# Antibody Fv design against 2-amino-4-hydroxy-6-hydroxymethyldihydropteridine pyrophosphokinase

Target, from unclassified Elusimicrobiota: MTHDCLLALGSNMGRRRAHLRRALGRLARLPGGKILARSRFFETAAVGPRQRRYINLAVRYRTALSPMGLLVELKRLEALGGRKPGRRWGPRPLDIDIIDYGGRRLRGPWLTLPHPRAVQRAFVLAPLQDIAPQWRPAGRATTARLLARLNPAAGTVGVARGGAD

Starting Fv, with its heavy chain (HC) and light chain (LC) each numbered sequentially: VH: EVQLVQSGAEVKKPGSSVKVSCKASGGDFSFVGYSWVRQAPGQGLEWMGAIILIFKGSNYAQKFQGRVTITADESTSTAYMELSSLRSEDTAVYYCARMTVGFKSITYWGQGTLVTVSS VL: NFMLTQPHSVSESPGKTVTISCTRSSGSIDDNPVQWYQQRPGSAPTTVIYEFNKRPSGVPDRFSGSIDSSSNSASLTISGLKTEDEADYYCQSLDDFSFSMVFGGGTKLTVL

Backbone model:
Amino acid sequence: MTHDCLLALGSNMGRRRAHLRRALGRLARLPGGKILARSRFFETAAVGPRQRRYINLAVRYRTALSPMGLLVELKRLEALGGRKPGRRWGPRPLDIDIIDYGGRRLRGPWLTLPHPRAVQRAFVLAPLQDIAPQWRPAGRATTARLLARLNPAAGTVGVARGGAD
Amino acid sequence: EVQLVQSGAEVKKPGSSVKVSCKASGGDFSFVGYSWVRQAPGQGLEWMGAIILIFKGSNYAQKFQGRVTITADESTSTAYMELSSLRSEDTAVYYCARMTVGFKSITYWGQGTLVTVSS
Amino acid sequence: NFMLTQPHSVSESPGKTVTISCTRSSGSIDDNPVQWYQQRPGSAPTTVIYEFNKRPSGVPDRFSGSIDSSSNSASLTISGLKTEDEADYYCQSLDDFSFSMVFGGGTKLTVL
Repeated sequence: MTHDCLLALGSNMGRRRAHLRRALGRLARLPGGKILARSRFFETAAVGPRQRRYINLAVRYRTALSPMGLLVELKRLEALGGRKPGRRWGPRPLDIDIIDYGGRRLRGPWLTLPHPRAVQRAFVLAPLQDIAPQWRPAGRATTARLLARLNPAAGTVGVARGGAD
Repeated sequence: EVQLVQSGAEVKKPGSSVKVSCKASGGDFSFVGYSWVRQAPGQGLEWMGAIILIFKGSNYAQKFQGRVTITADESTSTAYMELSSLRSEDTAVYYCARMTVGFKSITYWGQGTLVTVSS
Repeated sequence: NFMLTQPHSVSESPGKTVTISCTRSSGSIDDNPVQWYQQRPGSAPTTVIYEFNKRPSGVPDRFSGSIDSSSNSASLTISGLKTEDEADYYCQSLDDFSFSMVFGGGTKLTVL
């Protein structure tokens, strides 16, 4: 049995687009994995003082994994993408969040679905407009209406310019 | 290939605490969970709680909430379970079990640690 | 949370086939992978089936697992029974919500 999900991916270190493209390839090789749609790349303001700007995208993703099974595999992909020899002090060049999993509502010690903060994040909502403009977290406003409501002072999000990472 | 070796048997007085260790060798330590499961004489398997290492967090069965603490030391590949305020009904064999969430989920079991609670 | 119910005991003669059931009380048996453990007297449990029907390396192919969605159950089938198969057998599923192991009550298999 497979389930259709919304995932948000981001990178703010190294070859940002390359990290994201590699992550998509690895996702496609997970059980039942298929990228059904992919957003454009977006560039967003850094979170916190000593960070580069993020490159973000969103995907509609099909999986045979359970919500926790998918979460564990996503954490594995993040670790592989950012692991340094010896210690784990460096920033992670890859972040992957589960935004929605087949419309399910889950509240557990490890995972809350839909993602509790997605509706407050332009760097999630802007890419989602490319691939799920009619998504209604908790059955309320669409992605487009949620994005329009965000405070403009929260930083800028735009389609990434150029091809350089 | 994956091996779990637990600390030795213990005899305890009521009201005391016990801490059982579970040292893992072989396999990937970082992307797994360690469950603690006990079995009283002649009884079935009872889940007590688990630690999931990548989340650095533990979750406990409600029956043991407040009495059990499960931790891990990644540098030594060792999981720990501590049970406090021991009673005679806590007499059991305590097992650690290593499991993954995701695909290729095989559970590996430690040899068990007998804890006897008697006056 | 859900419960898993097993028969308390089963028995059968050497060379025959036995099936041990594991019925889930709520939600679908399909929702979470089912494992089967063998526990011989005085020993730790060992995995004989994982993810409904998969065998670890070294487990004989006379051990098989299946599910039946209509009865909301999983089954362990042991064909060509041997006296060494006499053991307690537990089904187990993972509650994804809490990452807790849910065990069946266990089934004592006697090989007459």

All structures and binding outcomes here are computed predictions, not measurements.

## 1. HC F31W + HC V101E

With HC F31W + HC V101E, predicted binding is reduced relative to the starting Fv. Originally, HC Phe31 rests against target Arg76, and HC Val101 against target Met68 and Val72. A charge beside those nonpolar residues may be costly, but the mutant cannot be placed reliably, so the cause is uncertain. The starting Fv remains the working design.

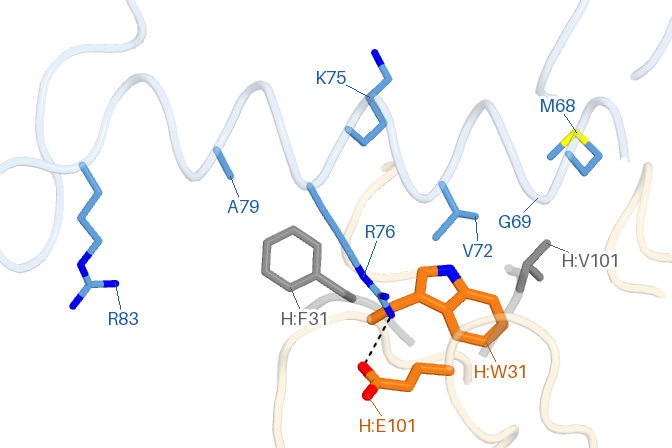
HC F31W + HC V101E near target Met68, Val72 and Arg76, with old side chains gray, new ones orange and target residues blue. In every panel, a dashed line is a polar contact in that particular model; the text goes by what most predictions agree on, which may be fewer bonds.

## 2. HC F31Y + LC D96E

HC F31Y + LC D96E leaves predicted binding essentially unchanged. HC Tyr31 keeps target Arg76 and also reaches Val72. LC Asp96 hydrogen-bonds to target Ser66 and touches Met68, whereas the longer glutamate finds no lasting partner. Gain and loss may cancel, and neither mutation is kept.

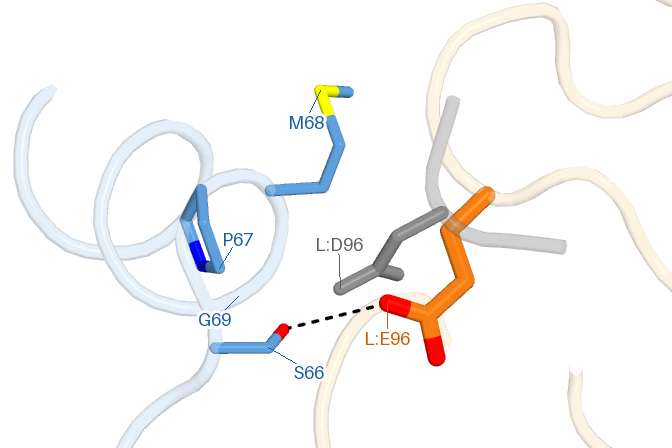
LC D96E beside target Ser66, Pro67 and Met68.

## 3. HC F55S + LC F97Q

HC F55S + LC F97Q comes out far behind in the prediction and is dropped. HC Phe55, in CDR-H2, covers a largely nonpolar patch of target Met68, Leu71, Val72, Lys75 and Trp110, while LC Phe97 lies against target Arg107 and Gly108. The mutant has no dependable pose, but replacing both rings with polar groups plausibly sacrifices hydrophobic burial.

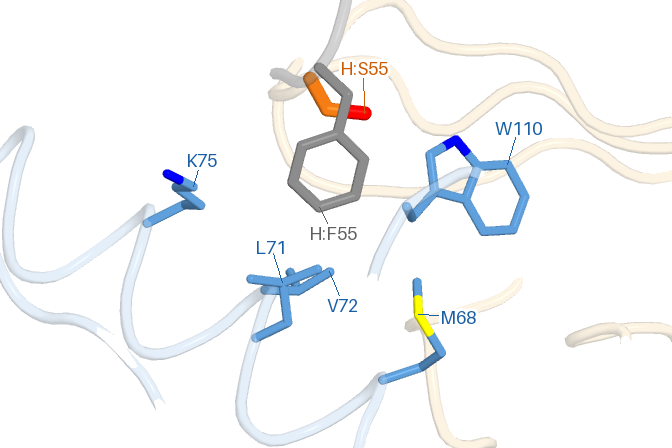
HC F55S with target Met68, Leu71, Val72, Lys75 and Trp110.

## 4. HC F31K + HC G57L

HC F31K + HC G57L is predicted to impair binding severely, so the working design stands. Lysine would bring a positive charge where HC Phe31 meets target Arg76, and leucine adds bulk where HC Gly57 grazes target Trp110. Repulsion and crowding are both conjecture, since the modeled complex is unreliable.

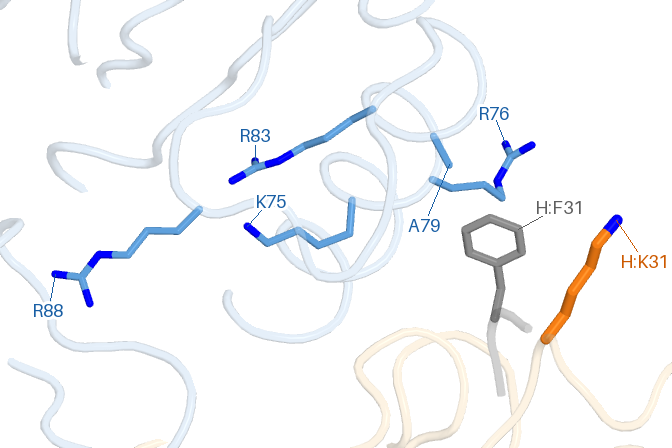
HC F31K near target Lys75, Arg76 and Arg83.

## 5. HC S30Y + HC F55Y

Predicted binding is greatly reduced by HC S30Y + HC F55Y, and both are discarded. HC Ser30 has no consistent target contact, while HC Phe55 sits on the nonpolar patch, where a hydroxyl could be costly to bury. With no trustworthy pose, either tyrosine could be responsible.

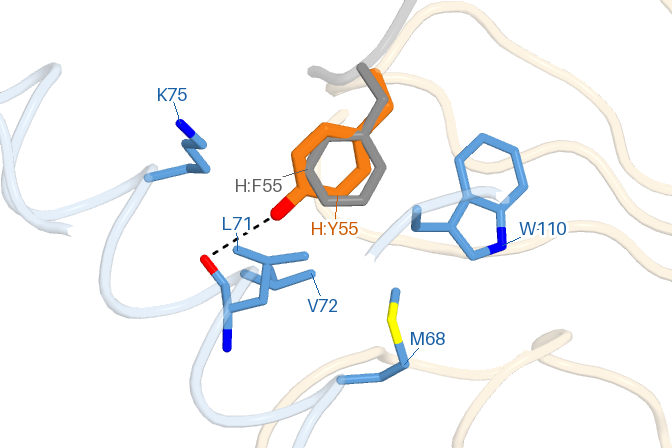
HC F55Y with target Leu71, Val72 and Trp110.

## 6. HC I54D + HC V101L

HC I54D + HC V101L comes out about level in the prediction. HC Ile54 leans on target Lys75, but aspartate forms no lasting contact despite its complementary charge. HC Leu101 keeps target Val72 and gives up Met68, while HC Phe31 picks up target Lys75, perhaps compensating. The pair is not adopted.

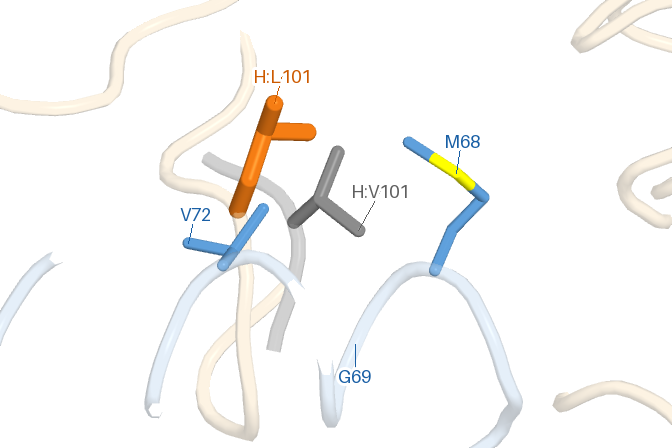
HC V101L beside target Met68, Gly69 and Val72.

## 7. HC F55L + HC V101L

HC F55L + HC V101L is predicted to improve binding and becomes the working design. HC Leu55 retains target Leu71, Lys75 and Trp110 but not Met68 or Val72 in this model. HC Leu101 holds target Val72 and releases Met68. Both side chains remain hydrophobic, which suits this surface, though the contacts do not explain the gain.

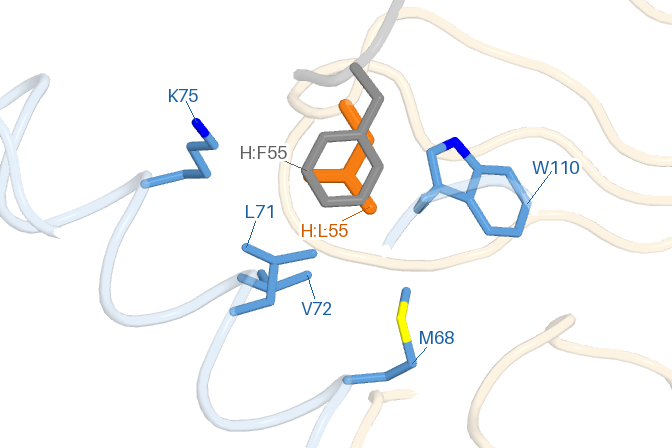
HC F55L with target Leu71, Lys75 and Trp110.

## 8. HC S58F + HC G102N

HC S58F + HC G102N falls far behind the new working design in the prediction and is set aside. HC residue 58 only brushes target Trp110 before and after, and the faint contact of HC residue 102 moves from target Gly69 to Leu65. Such small changes explain little; CDR-H3 may need glycine's size or flexibility.

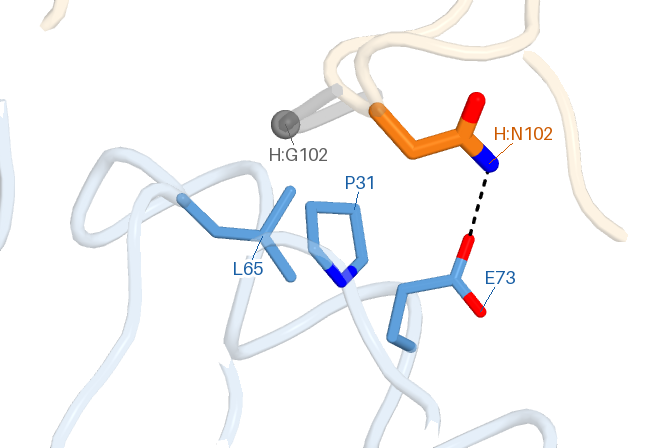
HC G102N near target Pro31, Leu65 and Glu73, with the old binder overlaid on the new pose.

## 9. HC D28Y + HC G57L

With HC D28Y + HC G57L, predicted binding is sharply reduced, and neither is retained. Tyrosine removes the charge behind HC Asp28's salt bridge to target Arg76, while HC Leu57 may crowd the spot where glycine skims target Trp110. No credible pose emerges to distinguish these explanations.

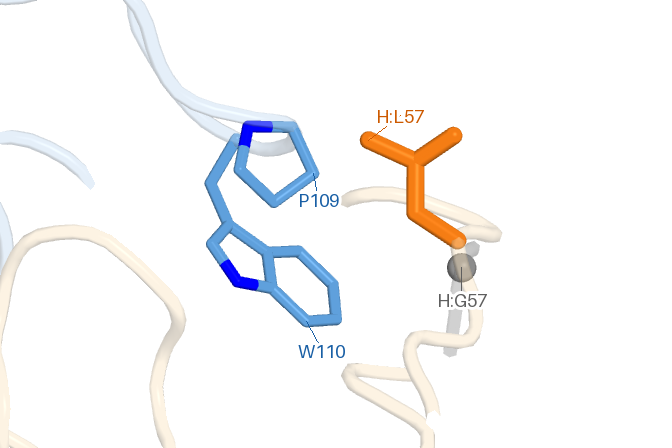
HC G57L beside target Pro109 and Trp110.

## 10. HC S58R + HC G102D

HC S58R + HC G102D is predicted to impair binding and is dropped. HC Arg58, like serine, scarcely reaches target Trp110. HC Asp102 adds only glancing contacts with target Ser66 and Met68 to that with Gly69. Neighboring HC Phe103 trades target Pro31 for Val72, suggesting an unhelpful shift in the loop.

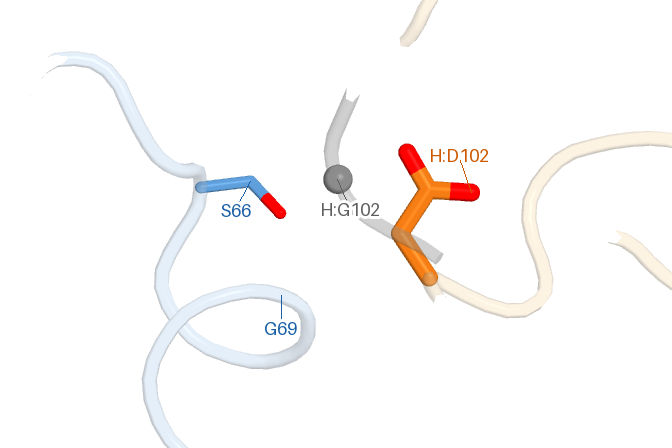
HC G102D near target Ser66 and Gly69.

## 11. HC F31Y + LC F97N

HC F31Y + LC F97N comes out ahead in the prediction, and both join the working design. HC Tyr31 meets target Val72 and Arg76, as phenylalanine does in this background. LC Asn97 preserves the ring's current contact with target Leu106 and adds a hydrogen bond to the Arg107 backbone, while LC Asp96 gains target Pro67. The new bond may help, but its effect is not isolated.

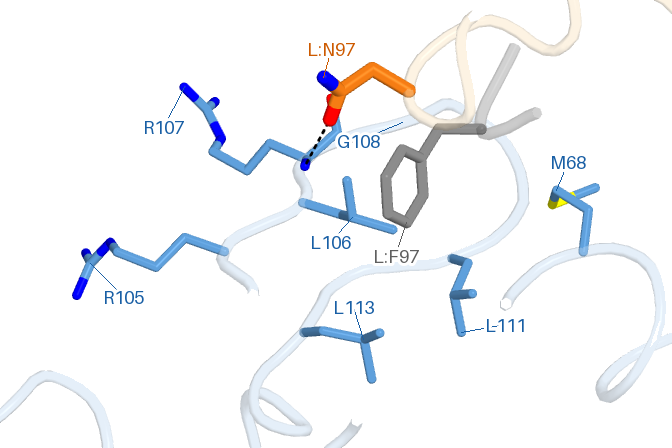
LC F97N with target Leu106, Arg107 and Gly108.

## 12. HC L55F + HC F103E

Predicted binding is improved by HC L55F + HC F103E, and both are carried forward. The restored HC Phe55 regains target Met68, and HC Tyr31 gains target Lys75. HC Glu103 keeps target Pro31, loses Leu30 and forms a backbone hydrogen bond with Glu73, although this brings like charges close. The added packing and bond may together outweigh that repulsion.

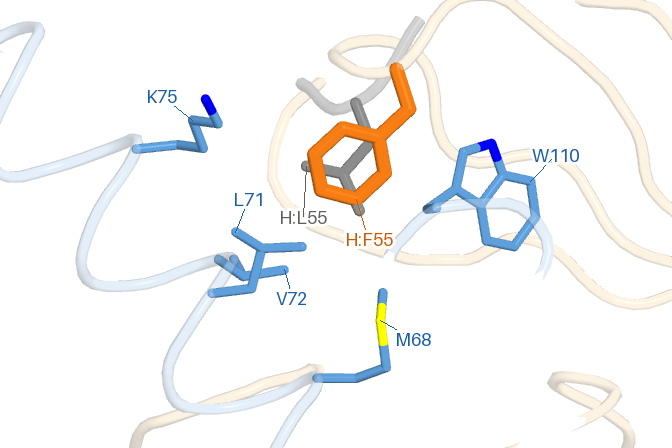
HC L55F with target Met68, Val72 and Trp110.

## 13. HC L101M + HC G102H

HC L101M + HC G102H comes out behind in the prediction and is not kept. HC Met101 extends beyond target Val72 to Met68 and Gly69, and HC His102 hydrogen-bonds to target Glu73, which glycine only grazes. However, HC Glu103 loses its backbone bond to that residue. Added contacts may not repay a disturbed loop.

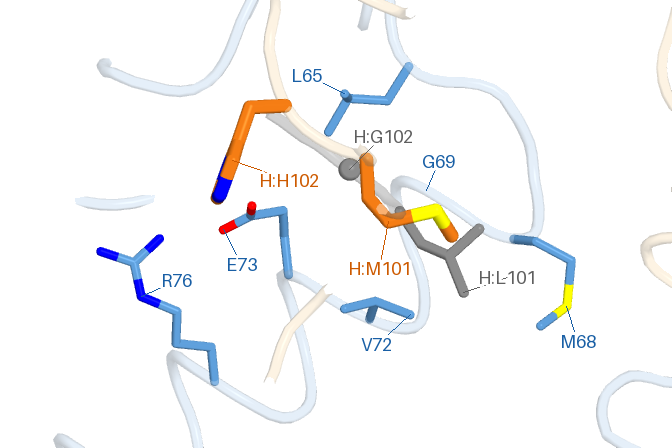
HC L101M + HC G102H near target Met68, Val72 and Glu73.

## 14. HC G102H + LC D96E

HC G102H + LC D96E is predicted to impair binding greatly, leaving the working design in place. HC His102, like glycine, makes only marginal contacts. LC Glu96 keeps target Pro67 and the Arg104 salt bridge that aspartate now makes, exchanging Leu106 for Met68 and a Ser66 hydrogen bond. Losses elsewhere may matter more: HC Glu103's backbone bond to target Glu73, and packing of HC Tyr31 against target Lys75 and LC Asp31 against target Arg104.

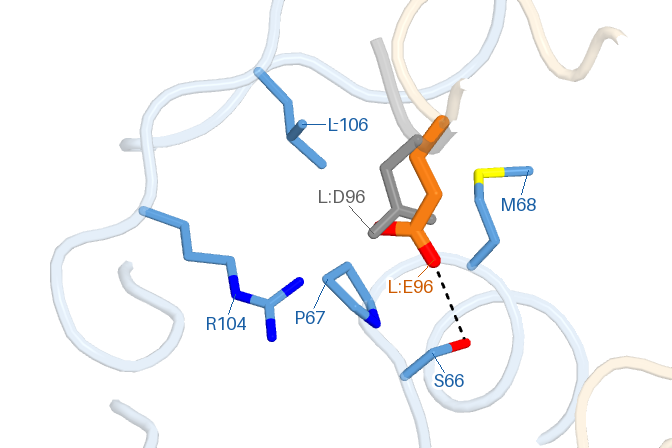
LC D96E with target Ser66, Pro67 and Arg104.

## 15. HC I54V + LC D96E

With HC I54V + LC D96E, predicted binding is about the same, and neither is adopted. The smaller HC Val54 still reaches target Lys75. LC Glu96 loses the salt bridge to target Arg104 but gains Met68, through packing and a hydrogen bond to its backbone. This tolerance points toward histidine as the likelier liability in design 14.

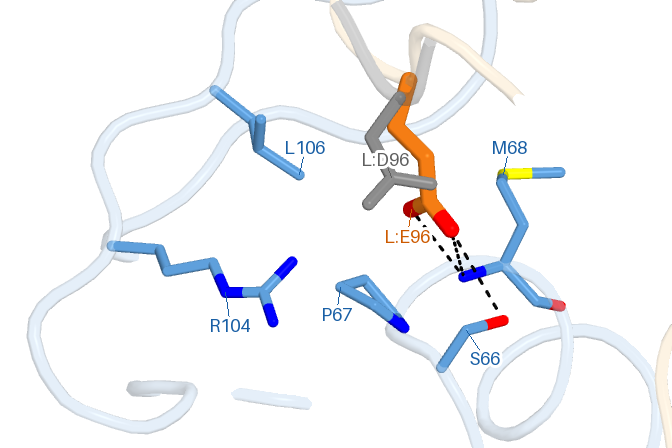
LC D96E with target Met68, Arg104 and Leu106.

## 16. HC I52Y + LC D30S

HC I52Y + LC D30S makes no clear difference to predicted binding and is not kept. HC residue 52 stays against target Trp110, and LC residue 30 against target Met1. Elsewhere, HC Ile54, LC Asn32 and LC Leu94 gain target Val72, Ser66 and Met68, respectively. Meanwhile HC Tyr31 loses target Val72 and Lys75, and HC Asn59 loses target Pro109, apparently an even trade.

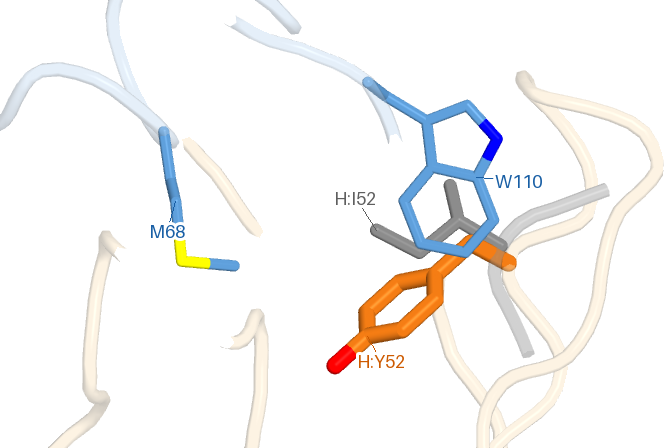
HC I52Y beside target Met68 and Trp110.

## What the predictions favor

Design 12 is the best overall: VH: EVQLVQSGAEVKKPGSSVKVSCKASGGDFSYVGYSWVRQAPGQGLEWMGAIILIFKGSNYAQKFQGRVTITADESTSTAYMELSSLRSEDTAVYYCARMTLGEKSITYWGQGTLVTVSS VL: NFMLTQPHSVSESPGKTVTISCTRSSGSIDDNPVQWYQQRPGSAPTTVIYEFNKRPSGVPDRFSGSIDSSSNSASLTISGLKTEDEADYYCQSLDDNSFSMVFGGGTKLTVL

It differs from the start by HC F31Y + HC V101L + HC F103E + LC F97N. Its predicted binding is greatly improved, with moderate confidence in the modeled interface.

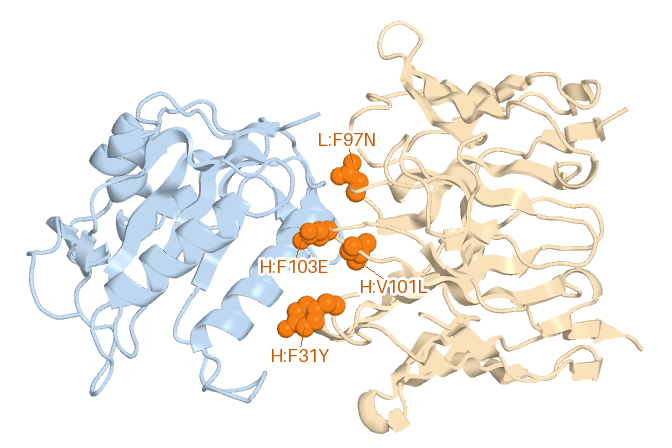
The final complex, with the target pale blue, the binder pale orange and side chains that differ from the start as orange spheres.

Because mutations come in pairs, preferences at single positions are inferences. The predictions favor a hydrophobic center over target Met68, Leu71, Val72 and Trp110. Phenylalanine or leucine suits HC 55, supported by HC Leu101, HC Ile52 and LC Phe99. Tyrosine appears tolerated at HC 52, as do valine and aspartate at HC 54.

Around this center, the favored design places tyrosine at HC 31 against target Val72, Lys75 and Arg76. Acidic side chains meet the arginines: HC Asp28 pairs with target Arg76, and LC Asp31 and LC Asp96 with target Arg104. Polar residues can replace rings at LC 97 and HC 103, where asparagine bonds to the target Arg107 backbone and glutamate makes a backbone bond with target Glu73.

The predictions favor keeping glycine at HC 102, since designs with asparagine, aspartate or histidine there all fall behind. They also disfavor designs carrying serine or tyrosine at HC 55, lysine or tryptophan at HC 31, leucine at HC 57, bulky residues at HC 58, or tyrosine in place of HC Asp28.